Reshaping a nanobody against a Streptomyces GAF domain protein

Target, a GAF domain-containing protein from Streptomyces: MPTFNPASGLHDTPEDPDLARRKELLPHLGLADGPVPQFDALARSLATAASELVGHQHLGTMVNIIQDDQHFVGLCLPAPTGGASQADTPATTSMRRMPLSEGWCVHTLHRRRALPLDDVHAMPRWSGNGAISRLRVQSYLGVPLIHRSTGVALGTICAISTVQNTWGRAGVELIKKFGEQGLDLIDHIAAEHQQTQRHVPEHPTPAGIPAPAADQRHAIGTNY

Starting nanobody: QVQLVESVGGLVQPGDSLRLSCAASGPTSYVRATAWFRQVPGKEREFVSHISWDGNTGYADSVEGRFTISRDSAKRTVYLQMNTLAPEDTAAYYCAAANMFARNLRDPEEYDSWGQGTLVTVSS

The two are predicted to dock like this:
Amino acid sequence: MPTFNPASGLHDTPEDPDLARRKELLPHLGLADGPVPQFDALARSLATAASELVGHQHLGTMVNIIQDDQHFVGLCLPAPTGGASQADTPATTSMRRMPLSEGWCVHTLHRRRALPLDDVHAMPRWSGNGAISRLRVQSYLGVPLIHRSTGVALGTICAISTVQNTWGRAGVELIKKFGEQGLDLIDHIAAEHQQTQRHVPEHPTPAGIPAPAADQRHAIGTNY
Amino acid sequence: QVQLVESVGGLVQPGDSLRLSCAASGPTSYVRATAWFRQVPGKEREFVSHISWDGNTGYADSVEGRFTISRDSAKRTVYLQMNTLAPEDTAAYYCAAANMFARNLRDPEEYDSWGQGTLVTVSS
């Protein structure tokens, strides 16, 4: 499938054969809801490691769950210069959503292998992407998150940069390592989610029949 | 693409006030900051003020205390209130927007979208 539509000047989104299965699976994994603090922490760890690898901090990192759009359940924005230590708050909900037509994560998902792009302009199939003009992205490094027990592609872990980079073997090894950590975290979240579905959080007092244990939906791992 | 349209500027006297607005359209959800820059012919663009998506603001030393940047998110509009205007404030004023990956919000190179500019003249 071509990645660029000459008639519109926009790249095409590849086919997604796992989409229906992914949509059905995600709620059972506890991944149907908003961002997860543990995924933001993983994104920060990737940003640190990737910045050391490339020697600069012009990087954004994401854990991306892909359905009808891209949902950055983990996100680390580049640190601002010249600001206070807490100048940036966590990204808002609106910054965590991106249309499927932007970025390269849909291609990483489709190919089911790591995708290192040192220069997004180097080949026509990667250029003509809205992320280049809208976000000034120059390089990309991503790896798919293939759910271990089902083989369903869930999304990606990736880094983008506003400068070109030589990712090399070290970059590919780095992103694969974080892919495995992402899958470990997904398995952990799924296990906690399944336990929450079966357990009452506390016992009632002996004096009376308690209010529902699911009071105000204090779900583990999905509620900030 | 984010499009930005500045209000009409004006000719004012020293000491006067003027309020500029910048109306945004398009995909503004990933805008990290909106800023005002100004340019005197023959000189480089100068940072004036920014407002970040979280409400943090910054000002150039030359305007701090006199200018105030603010935002009405419902109207997708950013304002620059310019008080105690002086002839040195005469310039073309530009609104600009930077995406979520921008770092240095005082650097015009970090801004992806620009308005057409509006002239403010403070008579000498």
């Amino acid at each position: 499938m071509p990645t660029f539509n000459p008639a519109s000047g926009l790249h095409d989104t590849p086919e997604d054969p796992d989409l229906a299965r992914r949509k059905e699976l995600l709620p059972h994994l506890g991944l149907a809801d908003g961002p997860v603090p543990q995924f933001d922490a993983l994104a920060r760890s990737l940003a640190t490691a990737a910045s050391e690898l490339v020697g600069h901090q012009h990087l954004g990192t994401m854990v991306n769950i892909i359905q009808d759009d891209q949902h950055f359940v983990g996100l680390c924005l580049p640190a601002p210069t010249g600001g206070a230590s807490q100048a940036d708050t966590p990204a808002t909900t609106s910054m965590r959503r991106m249309p499927l037509s932007e970025g390269w994560c849909v291609h990483t998902l489709h190919r089911r292998r790591a995708l290192p792009l040192d220069d997004v302009h180097a080949m026509p199939r990667w250029s003509g992407n809205g992320a280049i003009s809208r976000l000034r992205v120059q390089s990309y490094l991503g790896v798919p998150l293939i759910h271990r027990s089902t083989g369903v592609a869930l999304g990606t872990i990736c880094a983008i940069s506003t400068v070109q980079n030589t990712w090399g073997r070290a970059g590919v090894e780095l992103i694969k390592k974080f892919g495995e950590q992402g899958l470990d975290l997904i398995d952990h979240i799924a296990a906690e989610h399944q336990q929450t579905q079966r357990h009452v959080p506390e016992h009632p007092t002996p004096a009376g029949i308690p209010a529902p244990a699911a009071d105000q939906r204090h779900a583990i791992g999905t509620n900030y | 693409q984010v499009q930005l349209v500045e209000s009409v500027g004006g000719l004012v006297q020293p000491g006067d006030s003027l309020r500029l607005s910048c109306a945004a359209s398009g995909p503004t959800s990933y805008v990290r900051a909106t800023a005002w820059f100004r340019q005197v012919p023959g000189k480089e663009r100068e940072f004036v003020s920014h407002i970040s998506w979280d409400g943090n603001t910054g000002y150039a030393d030359s305007v701090e205390g006199r200018f105030t940047i603010s935002r009405d998110s419902a109207k997708r509009t950013v304002y620059l209130q310019m008080n105690t205007l002086a002839p040195e404030d005469t310039a073309a004023y530009y609104c600009a927007a930077a995406n979520m990956f921008a770092r240095n919000l005082r650097d015009p190179e970090e801004y992806d979208s620009w308005g057409q500019g509006t002239l403010v003249t403070v008579s000498s």

The site combines a hydrophobic patch (target Leu77, Pro78, Met95, Leu135 and Ile160) with exposed loop backbone around Thr81 and two arginines, Arg134 and Arg136. The nanobody, numbered sequentially along its chain, meets it with all three CDRs. Every structure and binding effect here is a prediction, not a measurement.

Trial 1. Binder Tyr30 in CDR1 goes to Trp, and Asp112 in CDR3 to Ile. The tyrosine rests on target Arg134 and Leu135, and the aspartate forms a salt bridge with Arg136. I'd call the pair a predicted loss. No reliable pose emerges, so I can't separate the larger ring from the missing charge.

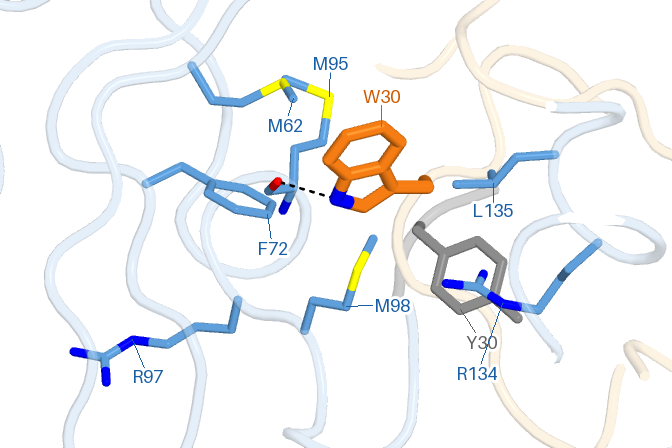
Tyr30 to Trp near target Met95, Arg134 and Leu135, with the old side chain gray, the new one orange and target residues blue. Each close-up shows one of several predicted models, with close polar atoms joined by dashes; the discussion ignores those that don't recur across predictions.

Trial 2. Binder Ser29 goes to Asn, and Arg103 to Leu. The serine, in CDR1, touches target Ser94; the CDR3 arginine lies along Gln57, Pro78 and Thr81 and hydrogen-bonds to the backbone of Ala79 and Thr81. Predicted affinity falls below the starting design's. The placement is uncertain, but leucine could not supply arginine's side-chain hydrogen bond.

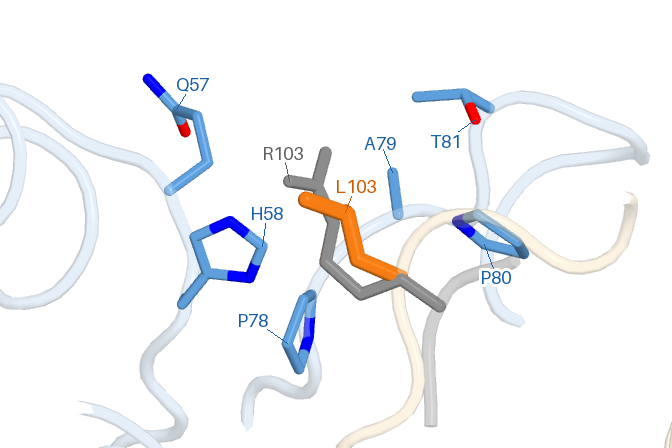
Arg103 to Leu beside target Gln57, Pro78, Ala79 and Thr81.

Trial 3. Binder Asp54 in CDR2 goes to Leu, and Tyr111 in CDR3 to Trp. The aspartate grazes target Thr89, and the tyrosine's backbone bonds to Arg136. The binder ends up binding worse in the model, with no dependable pose. Neither old side chain makes much contact, so the cause is unclear.

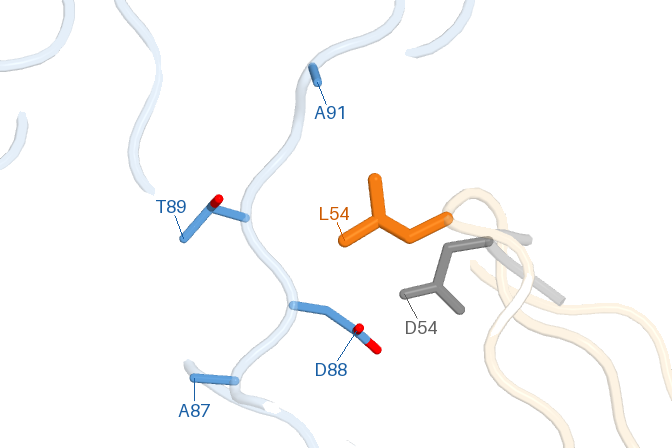
Asp54 to Leu near target Asp88 and Thr89.

Trial 4. In CDR3, binder Asn99 goes to Tyr and Phe101 to Leu. The asparagine touches target Leu135 and bonds to its backbone; the ring sits among Gly60, Leu77, Pro78, Leu135 and Ile160. This variant is likely much looser than the working design and has no convincing pose. Tyrosine may be too bulky for the asparagine's place, though the pair doesn't isolate that.

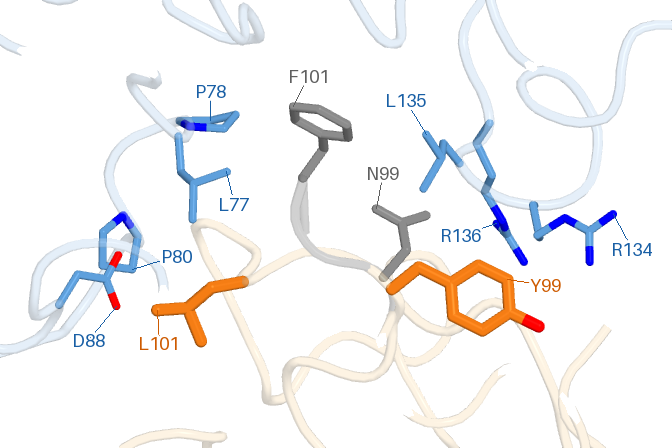
Asn99 to Tyr and Phe101 to Leu, overlaid on the earlier pose, near target Leu77, Pro78 and Leu135.

Trial 5. Binder Asp54, at the edge of target Thr89, goes to Ala, and Phe101, in the hydrophobic patch, to Tyr. Applied to the working design, these are predicted to disfavor binding. Without a trustworthy pose, I can only suggest that the patch accommodates a hydroxyl poorly.

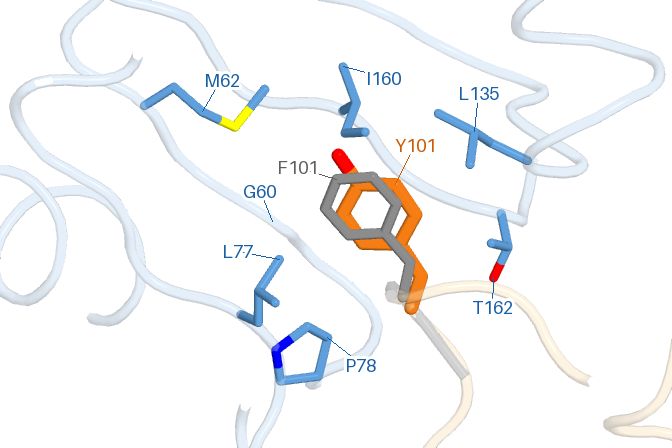
Phe101 to Tyr among target Gly60, Leu77, Leu135 and Ile160.

Trial 6. Binder Arg103 goes to Lys and Asp112 to Thr, altering the partners of target Ala79 and Arg136 respectively. I'd call this a loss in modelled binding, and the docking is unresolved. Lysine keeps the charge but may not reproduce arginine's hydrogen-bond geometry.

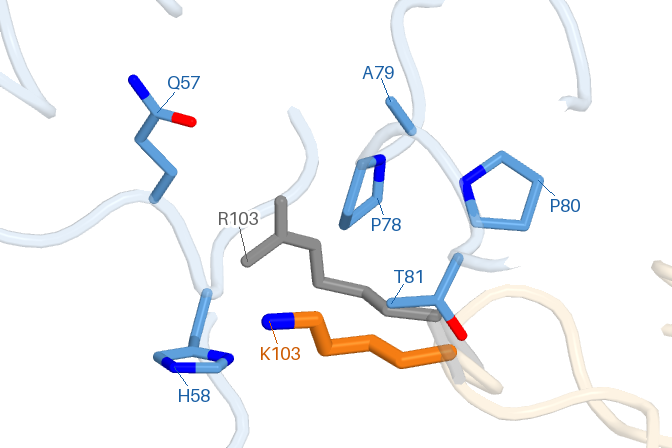
Arg103 to Lys beside target Pro78, Ala79 and Thr81.

Trial 7. Binder Phe101 goes to Val, and Tyr111 to Asn. The first fills the patch by target Ile160; the second meets Arg136 through its backbone. Computed affinity diminishes, and no firm pose results. Valine may be too short for the patch, although either mutation could be responsible.

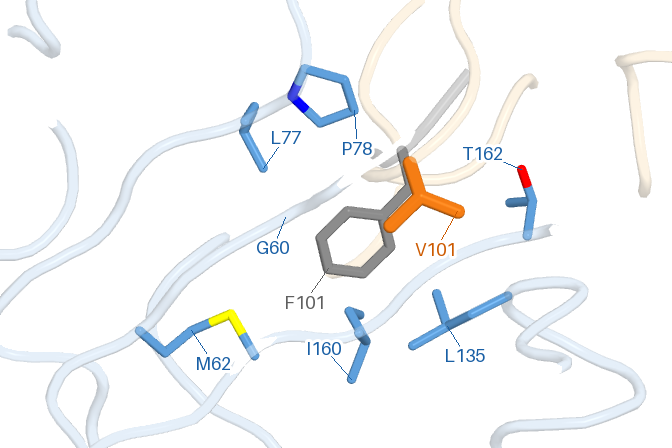
Phe101 to Val among target Pro78, Leu135 and Ile160.

Trial 8. Binder Asp54, just brushing target Thr89, goes to Ser, and Arg103, lying along the Pro78 loop, to Leu. The binder is expected to bind worse, again without a settled pose. All three variants lacking Arg103 have lost ground, which suggests it matters, but each carries a second mutation.

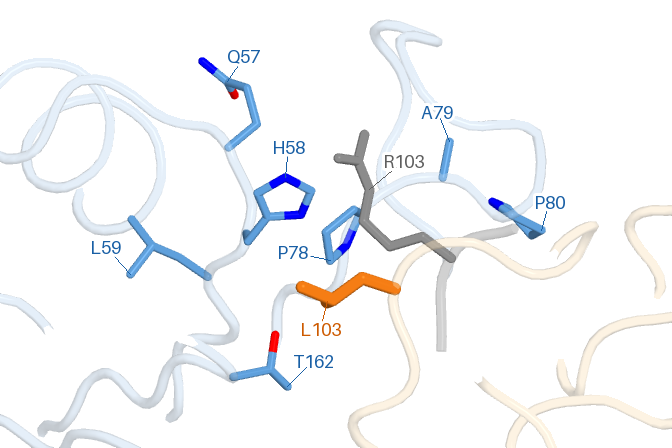
Arg103 to Leu near target Gln57, His58 and Pro78.

Trial 9. Binder Pro27 in CDR1 goes to Asp, and Asp112 to Ala. The proline scarcely reaches target Arg134, while the aspartate pairs with Arg136. This variant is likely much tighter and becomes the working design. Asp27 forms a salt bridge with target Arg134, and Ala112 has no lasting contact. Binder Tyr30 also gains target Met95, and binder Phe101 gains Val137. One salt bridge is traded for another, perhaps seating CDR1 better, though neither mutation can be credited alone.

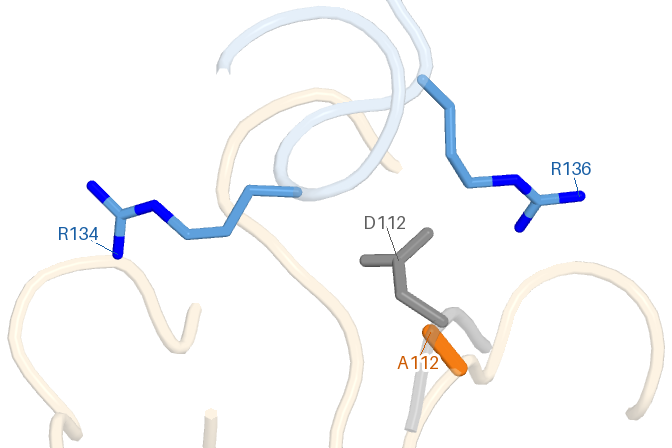
Asp112 to Ala near target Arg134 and Arg136.

Trial 10. Binder Arg32 in CDR1 goes to Gln, and Met100 in CDR3 to Arg. Arg32 bonds to the backbone of target Pro78 and leans on Pro80; the methionine lies against Leu77 and Met95. The pair strongly disfavors predicted binding and leaves no credible pose. A charge among those greasy side chains could be costly, as could glutamine's shorter reach.

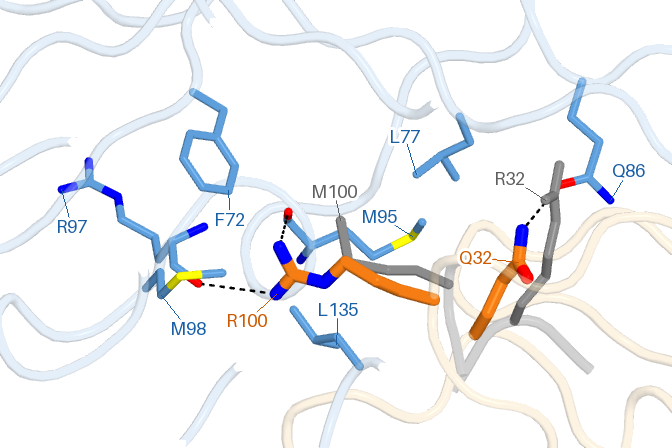
Arg32 to Gln and Met100 to Arg near target Leu77 and Met95.

Trial 11. Binder Ser29 goes to Thr, and Tyr30 to Phe. The serine's backbone bonds to target Ser94. The tyrosine now contacts Met95, Met98, Arg134 and Leu135 and bonds to the Arg97 backbone. I'd call this a large predicted loss. The pose is undetermined, but phenylalanine lacks the bonding hydroxyl, and threonine's extra methyl may crowd its neighbors.

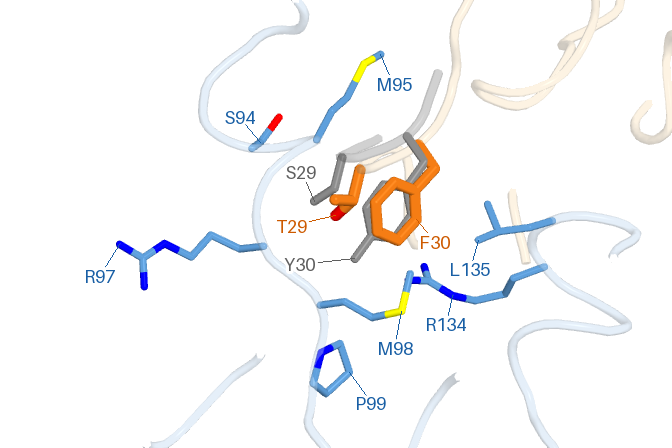
Ser29 to Thr and Tyr30 to Phe near target Ser94, Met95 and Arg97.

Trial 12. Binder Arg32, which holds the target's Pro78 backbone, goes to His, and Asn99, against target Leu135, to Asp. Computed affinity drops sharply, with no secure placement. Histidine may fall short of the loop, and a carboxylate may sit badly beside leucine.

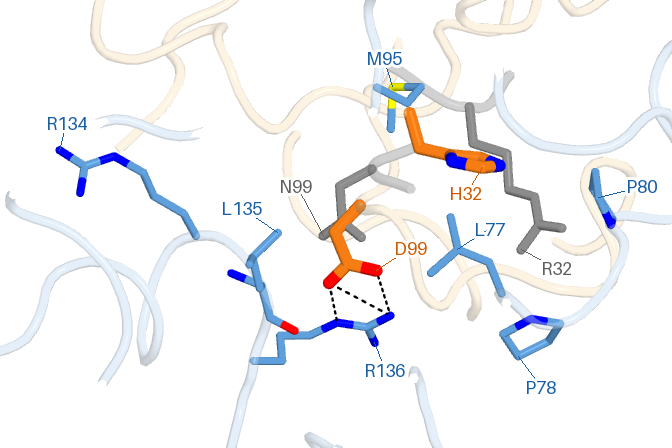
Arg32 to His and Asn99 to Asp near target Pro78, Pro80 and Leu135.

Trial 13. Binder Tyr30 goes to Phe alone, removing the hydroxyl from the residue that bonds to target Arg97. The binder ends up weaker in the prediction. The ring keeps its four packing partners, but the Arg97 bond disappears. Binder Phe101 also loses target Val137, while binder Arg103 gains a backbone bond to Thr81. The hydroxyl appears useful in this background, and the steeper fall in trial 11 suggests Thr29 added its own cost.

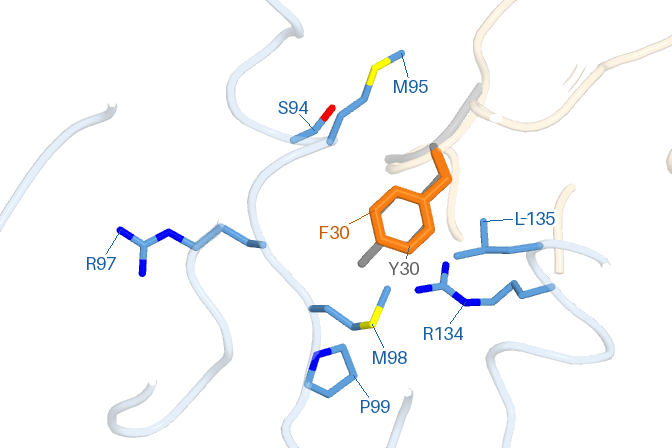
Tyr30 to Phe beside target Met95, Arg97 and Met98.

Trial 14. Binder Phe101 goes to Leu alone. The ring touches target Gly60, Leu77, Pro78, Leu135, Val137 and Ile160. The variant is likely tighter and becomes the working design. Leucine retains Pro78, Leu135 and Ile160, gives up the others and adds Thr162. Binder Met100 now reaches target Leu135, and binder His50 bonds to the Gly82 backbone. A smaller hydrophobe may let the surrounding residues settle closer. This casts suspicion on Tyr99 in trial 4, although the background differed.

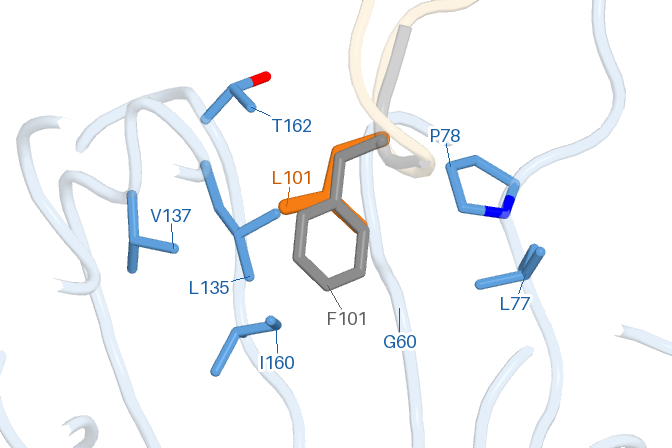
Phe101 to Leu among target Pro78, Leu135, Ile160 and Thr162.

Trial 15. Binder Tyr30, still bonded to target Arg97, goes to Phe, and Ser52 in CDR2, which has no consistent contact, to Leu. Together they favor predicted binding, and both are carried forward. Phe30 keeps its packing without the hydrogen bond, and Leu52 meets target Ser85. Binder Asn56 bonds to the target's Ala84 backbone, binder Ser29 bonds to Arg134, and binder Ala112 touches Arg136, while the His50 bond is lost. Since Phe30 alone lost ground, I suspect Leu52 helps, but it is never tested alone and Leu101 is now present too.

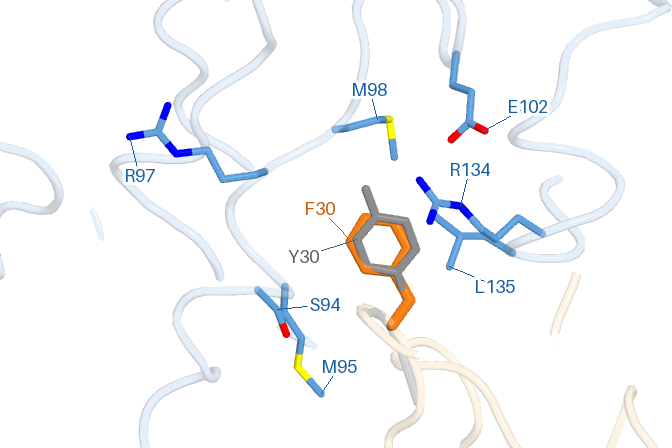
Tyr30 to Phe near target Met95, Met98, Arg134 and Leu135.

Trial 16. Binder Asn104 in CDR3, whose backbone bonds to target Thr81, goes to Asp. I'd call it neutral for predicted binding, and Asn104 stays. The bond survives, as suits a main-chain interaction. Binder Leu52 and Asn56 lose their contacts with target Ser85 and Ala84 respectively at no evident cost, so those contacts may not explain the previous gain.

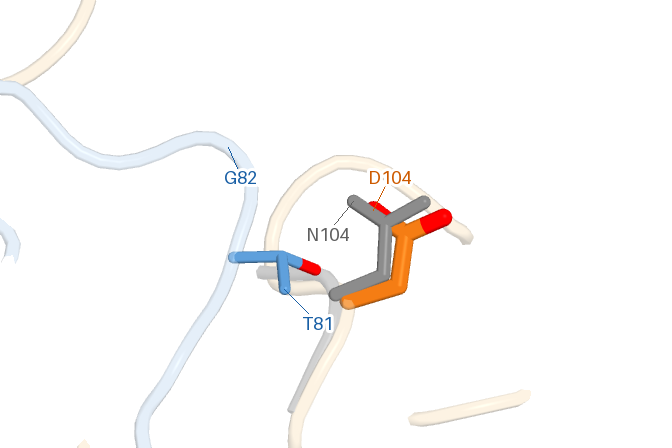
Asn104 to Asp beside target Thr81 and Gly82.

Trial 17. Binder Phe30 goes to Asp, and Leu101 to Ser. Both contact target Leu135, the first alongside Met95 and Met98, the second alongside Pro78 and Ile160. Predicted affinity falls far below the working design's, and no pose is reliable. Small polar side chains probably leave both hydrophobic surfaces poorly covered.

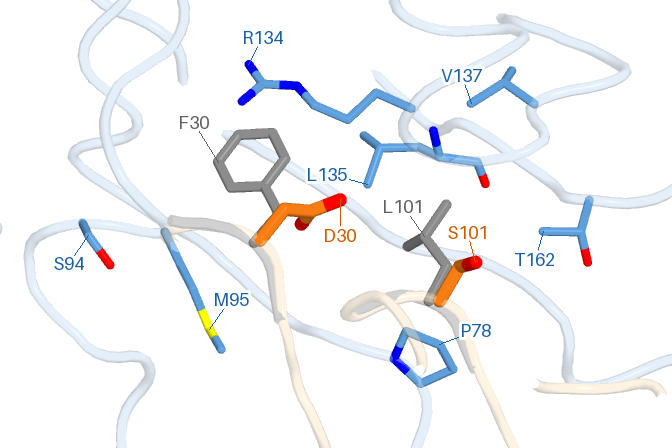
Phe30 to Asp and Leu101 to Ser, overlaid on the earlier pose, near target Pro78, Met95 and Leu135.

The best design comes from trial 15 and carries Asp27, Phe30, Leu52, Leu101 and Ala112. It is predicted to bind far better than the start, with a confidently modelled interface.

Final nanobody: QVQLVESVGGLVQPGDSLRLSCAASGDTSFVRATAWFRQVPGKEREFVSHILWDGNTGYADSVEGRFTISRDSAKRTVYLQMNTLAPEDTAAYYCAAANMLARNLRDPEEYASWGQGTLVTVSS

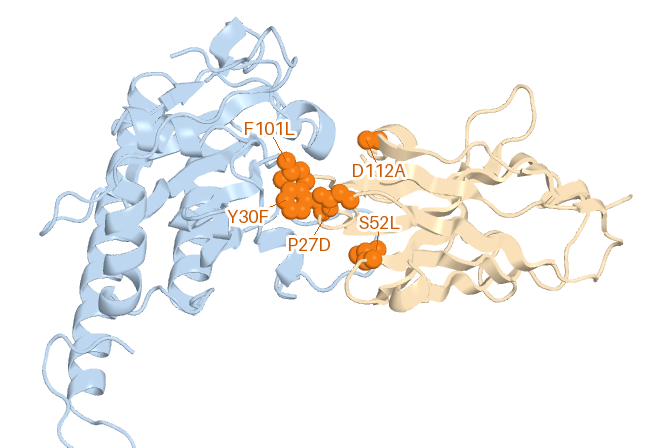
The final complex, with the target pale blue, the binder pale orange and the side chains changed from the start as orange spheres.

The predictions favor hydrophobic cover around target Leu135: an aromatic ring at binder position 30, methionine at 100, and leucine over phenylalanine at 101. Around that core, the favored design places Asp27 against target Arg134 and uses binder Arg32 and Arg103 to hydrogen-bond to the backbone of the target's Pro78 loop. Binder residues 103 to 105 hold target Thr81 through their main chain, and position 104 accepts Asn or Asp. The salt bridge to target Arg136 appears dispensable once Asp27 is present, and Phe30 is favored only in company with Leu52 and Leu101.

The predictions argue against charged or small polar side chains at binder positions 30, 100 and 101, and against replacing Ser29, Arg32, Asn99 or Arg103. Those cautions rest on paired mutations, so each is less certain for any single position.